# Mutating a nanobody against a YqcC-like protein

The surface this nanobody covers is built from helices and their flanking loops, with leucines, prolines and aromatic rings set among polar side chains. It belongs to a YqcC-like domain-containing protein from Pseudomonadaceae.

Target sequence: MSGSAALAAALQDLEGELRRWGLWSLESPSAEQLASQLPFCADTLAFEQWLQWVFIPQVEQLLATGAPLPGPCALRPMGEQAFVHLGRRQVDLLAVLARIDRHASTLVD

Starting nanobody: QWQLVESGGGLVQAGGSLRLSCTASGFFLIGYIVGWYRQTAGNEREWVALILVRGTTLYADSVKGRFTISRDNAKNTVYLQMNSLKPEDTAVYYCTAKLSLGGPGSIEYWGQGTPVTVSS

Computed backbone of the complex, before any changes:
Amino acid sequence: MSGSAALAAALQDLEGELRRWGLWSLESPSAEQLASQLPFCADTLAFEQWLQWVFIPQVEQLLATGAPLPGPCALRPMGEQAFVHLGRRQVDLLAVLARIDRHASTLVD
Amino acid sequence: QWQLVESGGGLVQAGGSLRLSCTASGFFLIGYIVGWYRQTAGNEREWVALILVRGTTLYADSVKGRFTISRDNAKNTVYLQMNSLKPEDTAVYYCTAKLSLGGPGSIEYWGQGTPVTVSS
């Protein structure tokens, strides 16, 4: 399986895990939240909102165009901090984030 | 090398229209969240419009119904169509493109700005 195919599959699994734990929203964040100037909208978005509305669409589009990633992802450490409130439920989420970090590293230019 | 170049600014009478363009070179804009911000002298920069990767458009309340952001991927360009312009729309307009990957791979590009003056 190519690195691009592995990353695409991991993104689908991330959506599945977010839906499984009720973290996937039907309504987008407000324009003000999305216009935040902090990295990954840290002052305005929960991490799972940023994953759904910012991260996943961006990487899917880069894969669709064949563009390389401009740098690595470090999602597992972010998830460890953001999902601490989920306790043991976070295990599968963090495993998927680690898969994304690993496969993305093979696609960095 | 990468850059964003804004164009289309100028002087226009109140009630008039302008179309701003933001063209990227050195990278594909399609995978980025693109926004327009504006700044008047002595004030903080304010966001105006955003277009998300999947095409959702978002607007500041002050411009809703008058401004439209759009994307032309074949030209690697994003537009801001500004209609029914008012003197308070006078500002330097900046284009920005953001790619947020949750680490050192995150990127934020800004253009140099294009001035817009709306006379009464």
């Amino acid at each position: 399986m190519s690195g691009s195919a592995a990353l695409a599959a991991a993104l689908q699994d991330l959506e599945g895990e977010l839906r499984r734990w009720g973290l996937w929203s039907l309504e987008s964040p407000s324009a003000e939240q999305l216009a935040s100037q902090l990295p990954f909208c840290a002052d305005t978005l929960a991490f799972e909102q940023w994953l759904q509305w910012v991260f996943i669409p961006q990487v899917e589009q880069l894969l669709a165009t064949g563009a390389p990633l401009p740098g690595p992802c470090a999602l597992r450490p972010m998830g460890e901090q953001a999902f601490v409130h989920l306790g043991r439920r976070q295990v599968d989420l963090l495993a998927v984030l680690a898969r994304i970090d690993r496969h993305a590293s093979t696609l960095v230019d | 090398q990468w850059q964003l170049v804004e164009s289309g600014g100028g002087l226009v009478q109140a009630g008039g229209s302008l179309r701003l363009s933001c063209t990227a070179s050195g990278f594909f804009l399609i995978g980025y969240i693109v926004g327009w911000y504006r700044q008047t002298a002595g004030n903080e920069r304010e966001w105006v419009a955003l277009i998300l990767v999947r095409g959702t458009t978002l607007y500041a309340d002050s411009v809703k119904g008058r401004f439209t952001i759009s994307r032309d991927n074949a030209k690697n360009t994003v537009y801001l169509q500004m209609n029914s312009l008012k003197p308070e729309d006078t500002a330097v307009y900046y284009c920005t493109a953001k790619l947020s990957l949750g680490g050192p791979g995150s990127i934020e590009y800004w253009g140099q700005g294009t001035p817009v003056t709306v006379s009464s």

All structures and binding effects here are computed, not measured. Each design is compared with the template, the best design so far. Nanobody residues are numbered sequentially, and its binding loops are CDR1, CDR2 and CDR3.

## L50→F

The starting template has no reliable pose, so the partners of its CDR2 residue L50 are unknown. Does L50→F leave binding unchanged? No, predicted binding goes down. The aromatic variant cannot be placed confidently either.

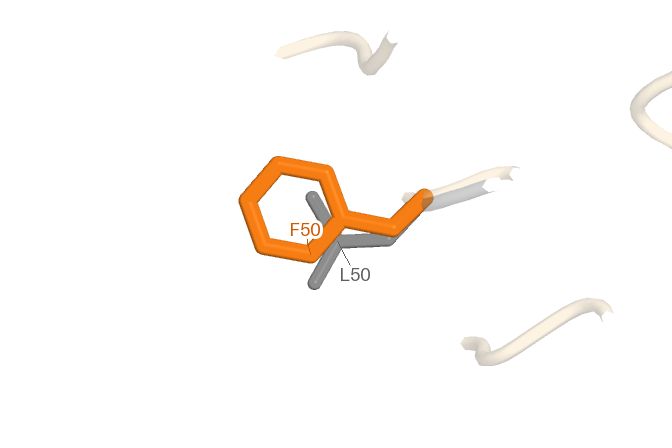
L50→F with the old binder overlaid on the new pose, old side chain gray and new orange; target residues, otherwise blue, are too distant to draw. Here and below, any dashes link polar atoms that lie close in one sampled model; the text follows the consensus of the predictions, so the two can differ.

## L99→R and S100→G

What is the outcome of adding charge and flexibility to CDR3 with L99→R and S100→G? Predicted binding is impaired. Neither version has dependable contacts to explain why.

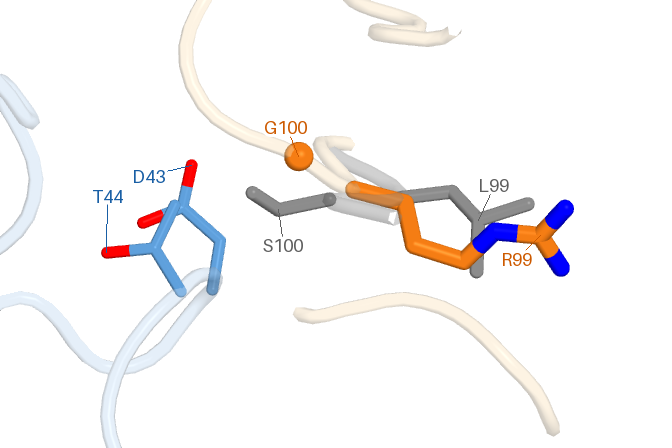
L99→R and S100→G near target D43 and T44, with the old binder overlaid on the new pose.

## G31→H and G102→F

G31→H in CDR1 and G102→F in CDR3 replace glycines with rings. Is this an upgrade? No, more of a predicted sidegrade. The pose remains uncertain, and the template stays.

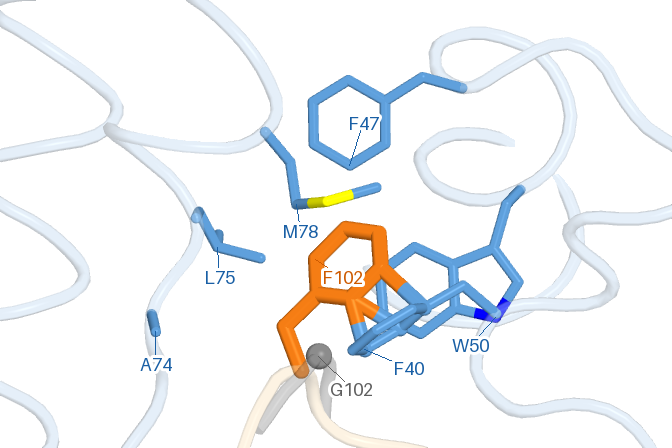
G102→F with target F40, F47, W50 and L75.

## R54→N and K98→N

R54→N in CDR2 and K98→N in CDR3 each remove a positive charge. Would they mature affinity? No, they erode modelled affinity, with no trustworthy pose to suggest a cause.

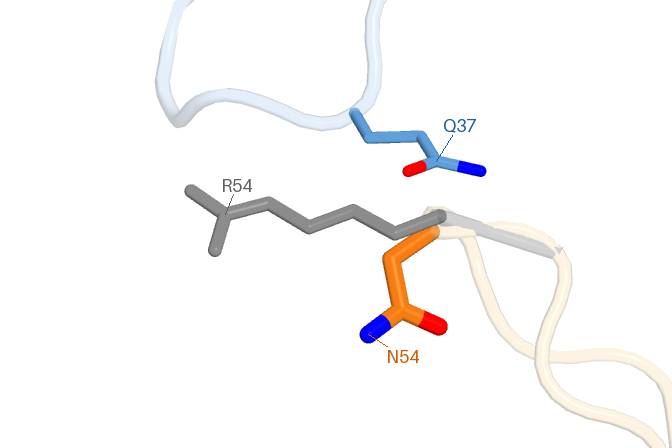
R54→N near target Q37, with the old binder overlaid on the new pose.

## Y32→L and I33→L

Y32→L and I33→L put adjacent leucines in CDR1. Are they deleterious? Yes, the prediction is weaker binding. The pose is unresolved, and either mutation could be responsible.

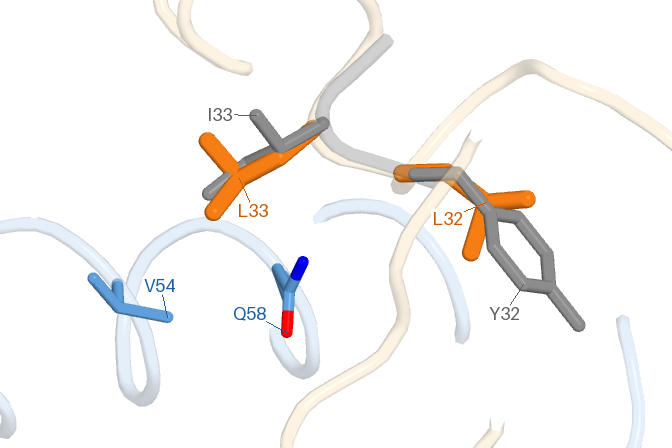
Y32→L and I33→L with target V54 and Q58.

## I33→W

I33→W gives CDR1 a much bulkier side chain. Is this a stronger or weaker binder than the template? A weaker one, as computed. Its placement is too uncertain to blame crowding.

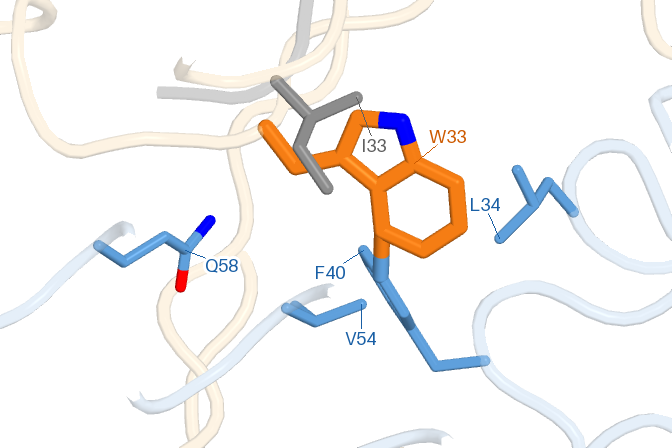
I33→W with target L34, F40, V54 and Q58.

## L50→I and K98→T

L50→I in CDR2 and K98→T in CDR3 both add branching next to the backbone. Do they leave binding unchanged? No, it is predicted to fall, again without interpretable contacts.

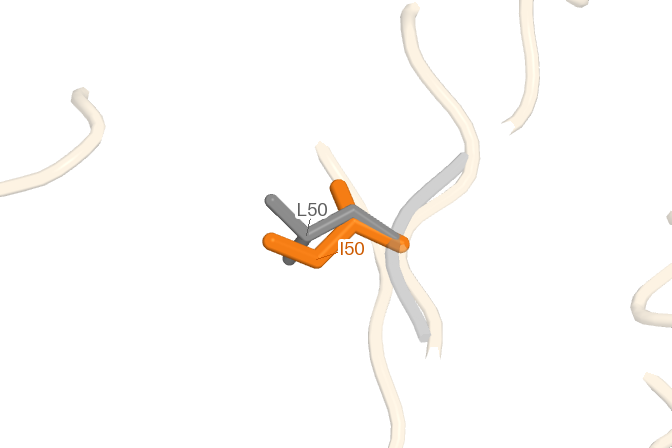
L50→I with the old binder overlaid on the new pose and no target residue near enough to draw.

## L52→F and L101→V

L52→F enlarges a hydrophobic CDR2 residue, while L101→V shortens one in CDR3. How does binding fare? It is predicted to suffer, and the pose stays unsettled.

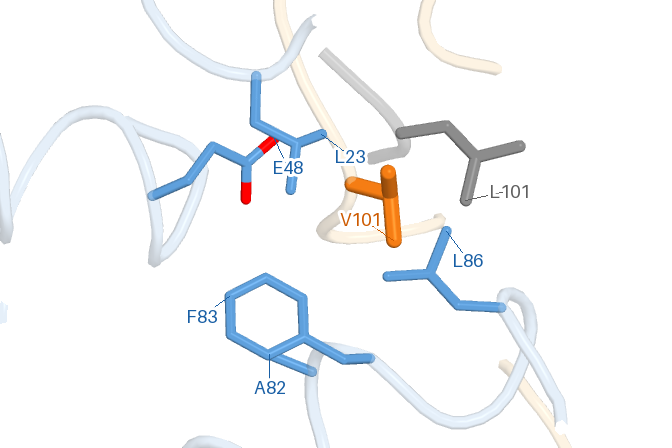
L101→V near target L23, E48, F83 and L86, with the old binder overlaid on the new pose.

## L58→K and I107→R

L58→K in CDR2 and I107→R in CDR3 swap hydrophobic residues with unknown partners for positive ones. Is this an upgrade? Yes, a large predicted upgrade, and it becomes the template.

The nanobody now has a credible pose. Its K58 hydrogen-bonds to target S28 and the backbone of P29, while R107 grazes target P70. Long polar side chains may suit these spots better, but the mutations' contributions cannot be separated.

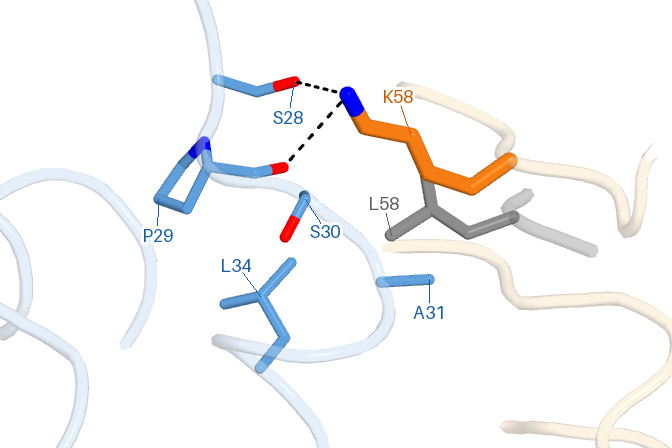
L58→K with target S28, P29, S30, A31 and L34.

## I33→L

In this template, CDR1's I33 rests against target V54. Would I33→L mature affinity? No, predicted affinity erodes. Leucine only brushes target L34 and Q58. Since the two side chains are isomers, shape probably matters more here than hydrophobicity alone.

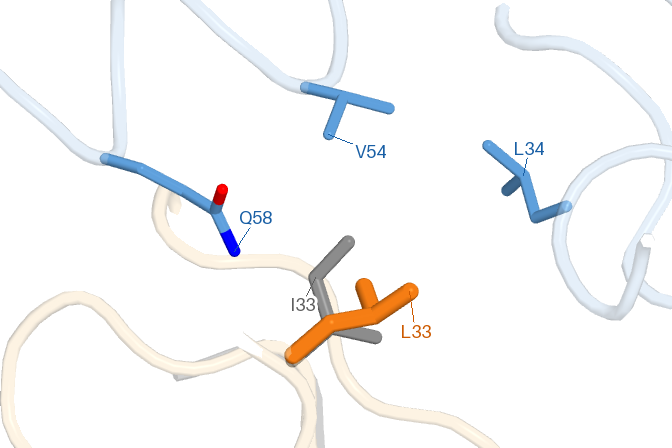
I33→L with target L34, V54 and Q58.

## K58→G

K58→G removes the CDR2 side chain that bonds to target S28 and P29. Is it deleterious? No, it is predicted to be advantageous, and glycine joins the template.

G58 scarcely reaches target A31, but contacts change elsewhere. Binder I33 gains packing with target Q58, and framework residues Y37 and W47 engage the target's A35 backbone and E32, respectively. Binder V53 loses target P57, and L101 loses target F55 and P70. Removing the side chain may let the framework settle closer.

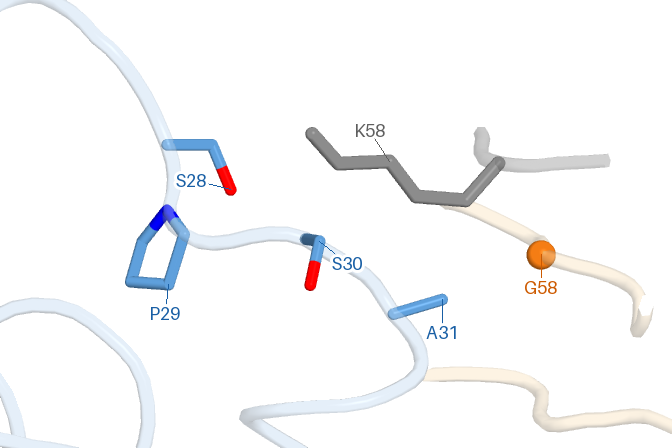
K58→G with target S28, P29, S30 and A31.

## G31→A and I33→H

In CDR1, G31 hydrogen-bonds through its backbone to target Q58, and I33 lies against that same glutamine. Do G31→A and I33→H make a stronger binder or a weaker one? A stronger one, by prediction, and both carry forward.

Binder A31 keeps the bond and adds packing with target Q61 and L62, while H33 meets both V54 and Q58 on the target. Binder V53 trades target Q61 for P57. The pair probably fits the helix more fully, though neither mutation can take sole credit.

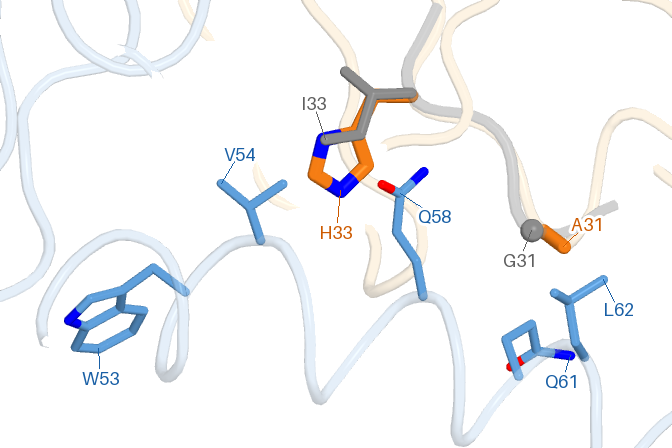
G31→A and I33→H with target V54, Q58, Q61 and L62.

## S100→L

CDR3's S100 sits against target W50, with its backbone bonded to target Q58. Does S100→L leave binding unchanged? No, computed binding drops.

Leucine keeps the backbone bond but leans on target V54 instead. Binder H33 gains a bond to that valine's backbone and L101 reaches target F55, yet K98 loses its bond to the backbone of target S36. The extra bulk may displace CDR3.

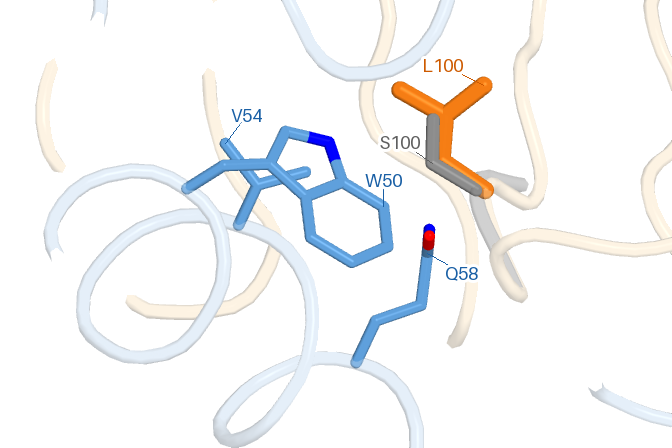
S100→L with target W50, V54 and Q58.

## K98→T

CDR3's K98 bonds to the target's S36 backbone through its side chain, and to target Q58 through its own backbone. What is the outcome of K98→T? Predicted binding is impaired.

Only the Q58 bond survives. Threonine is probably too short to reach S36, and new packing of binder F28 against target T65 and A67 apparently fails to compensate.

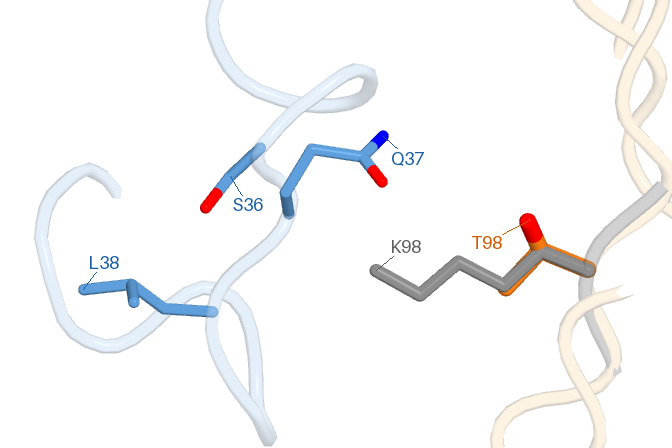
K98→T with target S36, Q37 and L38.

## I30→S

CDR1's I30 lies across target Q61 and T65. Is I30→S an upgrade? No, it is a predicted sidegrade, so the template keeps isoleucine.

Serine both touches and hydrogen-bonds to Q61, while binder F28 picks up target T65 and A67. These gains plausibly offset the lost packing.

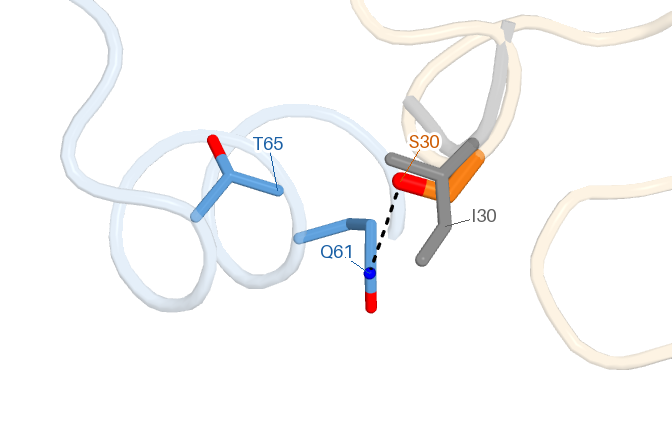
I30→S with target Q61 and T65.

## G58→K and S100→L

CDR2's G58 skims target A31, and CDR3's S100 contacts target W50 and Q58. Would G58→K with S100→L mature affinity? No, affinity is expected to erode.

The pose shifts. Lysine engages target S28, P29 and S30, while leucine meets target L34 and V54 and bonds through its backbone to W50 and Q58. Despite other gains, binder H33 loses its packing with target V54, and Y37 loses its bonds to target A35 and Q37. The larger side chains may unseat the framework.

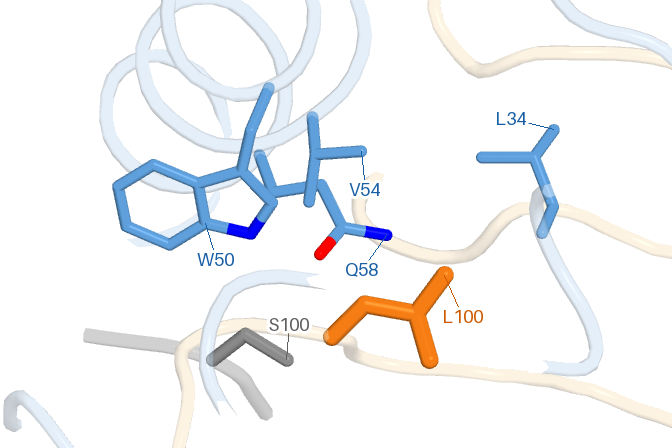
S100→L with target L34, W50, V54 and Q58.

## R54→Y and Y59→I

In CDR2, R54 rests on target P57 and forms a salt bridge with E60, while Y59 grazes target A31. Are R54→Y and Y59→I deleterious? Yes, predicted binding falls sharply.

Y54 contacts target W53 and P57 and bonds to the W53 backbone, while I59 makes no lasting contact. The lost salt bridge is the likeliest cause, though Y59→I may contribute.

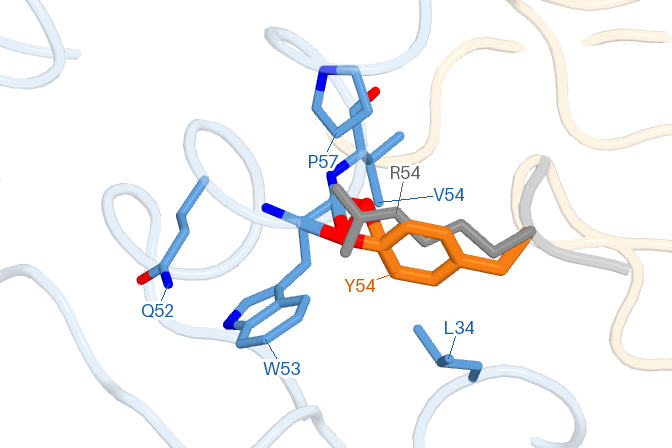
R54→Y near target W53, V54 and P57, with the old binder overlaid on the new pose.

## I30→S and S100→L

CDR1's I30 covers target Q61 and T65, and CDR3's S100 meets target W50 and Q58. Do I30→S and S100→L together make a stronger or weaker binder? A weaker one, as modelled.

Binder S30 only skims Q61 and T65. As with S100→L alone, leucine turns to target V54 and binder K98 loses target S36, suggesting the same disturbance of CDR3.

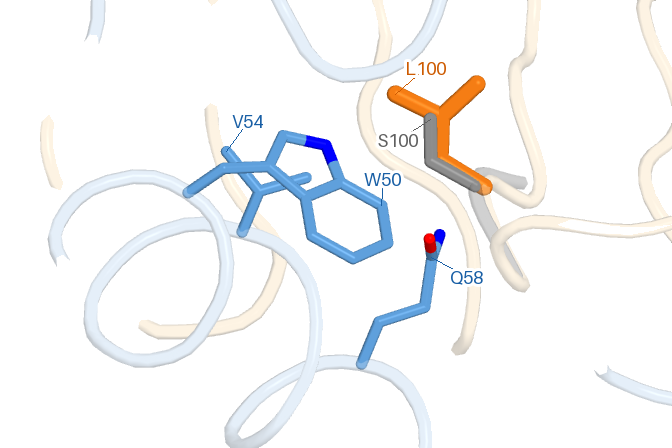
S100→L with target W50, V54 and Q58.

## What this target wants

The best design of the series carries G31→A, I33→H, L58→G and I107→R. It has a confidently modelled interface and is predicted to bind far better than the start.

Final nanobody: QWQLVESGGGLVQAGGSLRLSCTASGFFLIAYHVGWYRQTAGNEREWVALILVRGTTGYADSVKGRFTISRDNAKNTVYLQMNSLKPEDTAVYYCTAKLSLGGPGSREYWGQGTPVTVSS

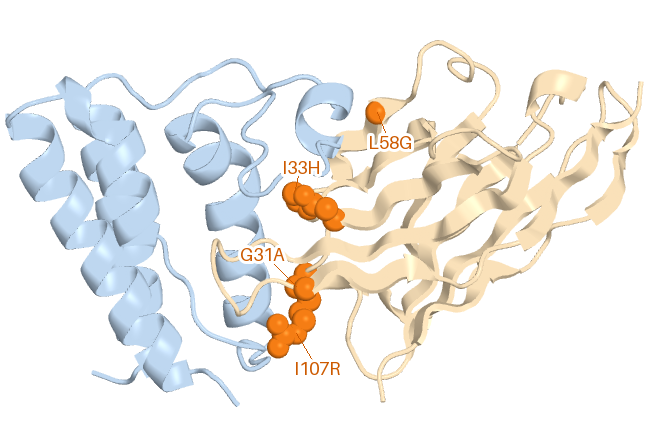
The final complex, with the target pale blue, the binder pale orange and side chains that differ from the start as orange spheres.

The predictions favor a binder organized around target Q58, which hydrogen-bonds to the backbones of binder A31, K98 and S100. Along that helix, they favor alanine at binder position 31 paired with histidine at 33, hydrophobic V53 and L99, and a positive R54 facing target E60. Binder position 30 accepts isoleucine or serine.

To one side, the binder's hydrophobic W47, L50 and L52 cover the target helix from A31 to A35, while Y37 and the long K98 bond to target backbone. To the other, binder G102 and G105 pair with the backbones of target A74 and P72, and R107 bonds to that of P70.

The predictions also favor small residues in two places, glycine at binder position 58 and serine at 100. They disfavor leucine at 33 or 100, shortening K98 and, less certainly, removing R54's charge. A side chain's own contacts appear to count for little if they cost its neighbors their fit.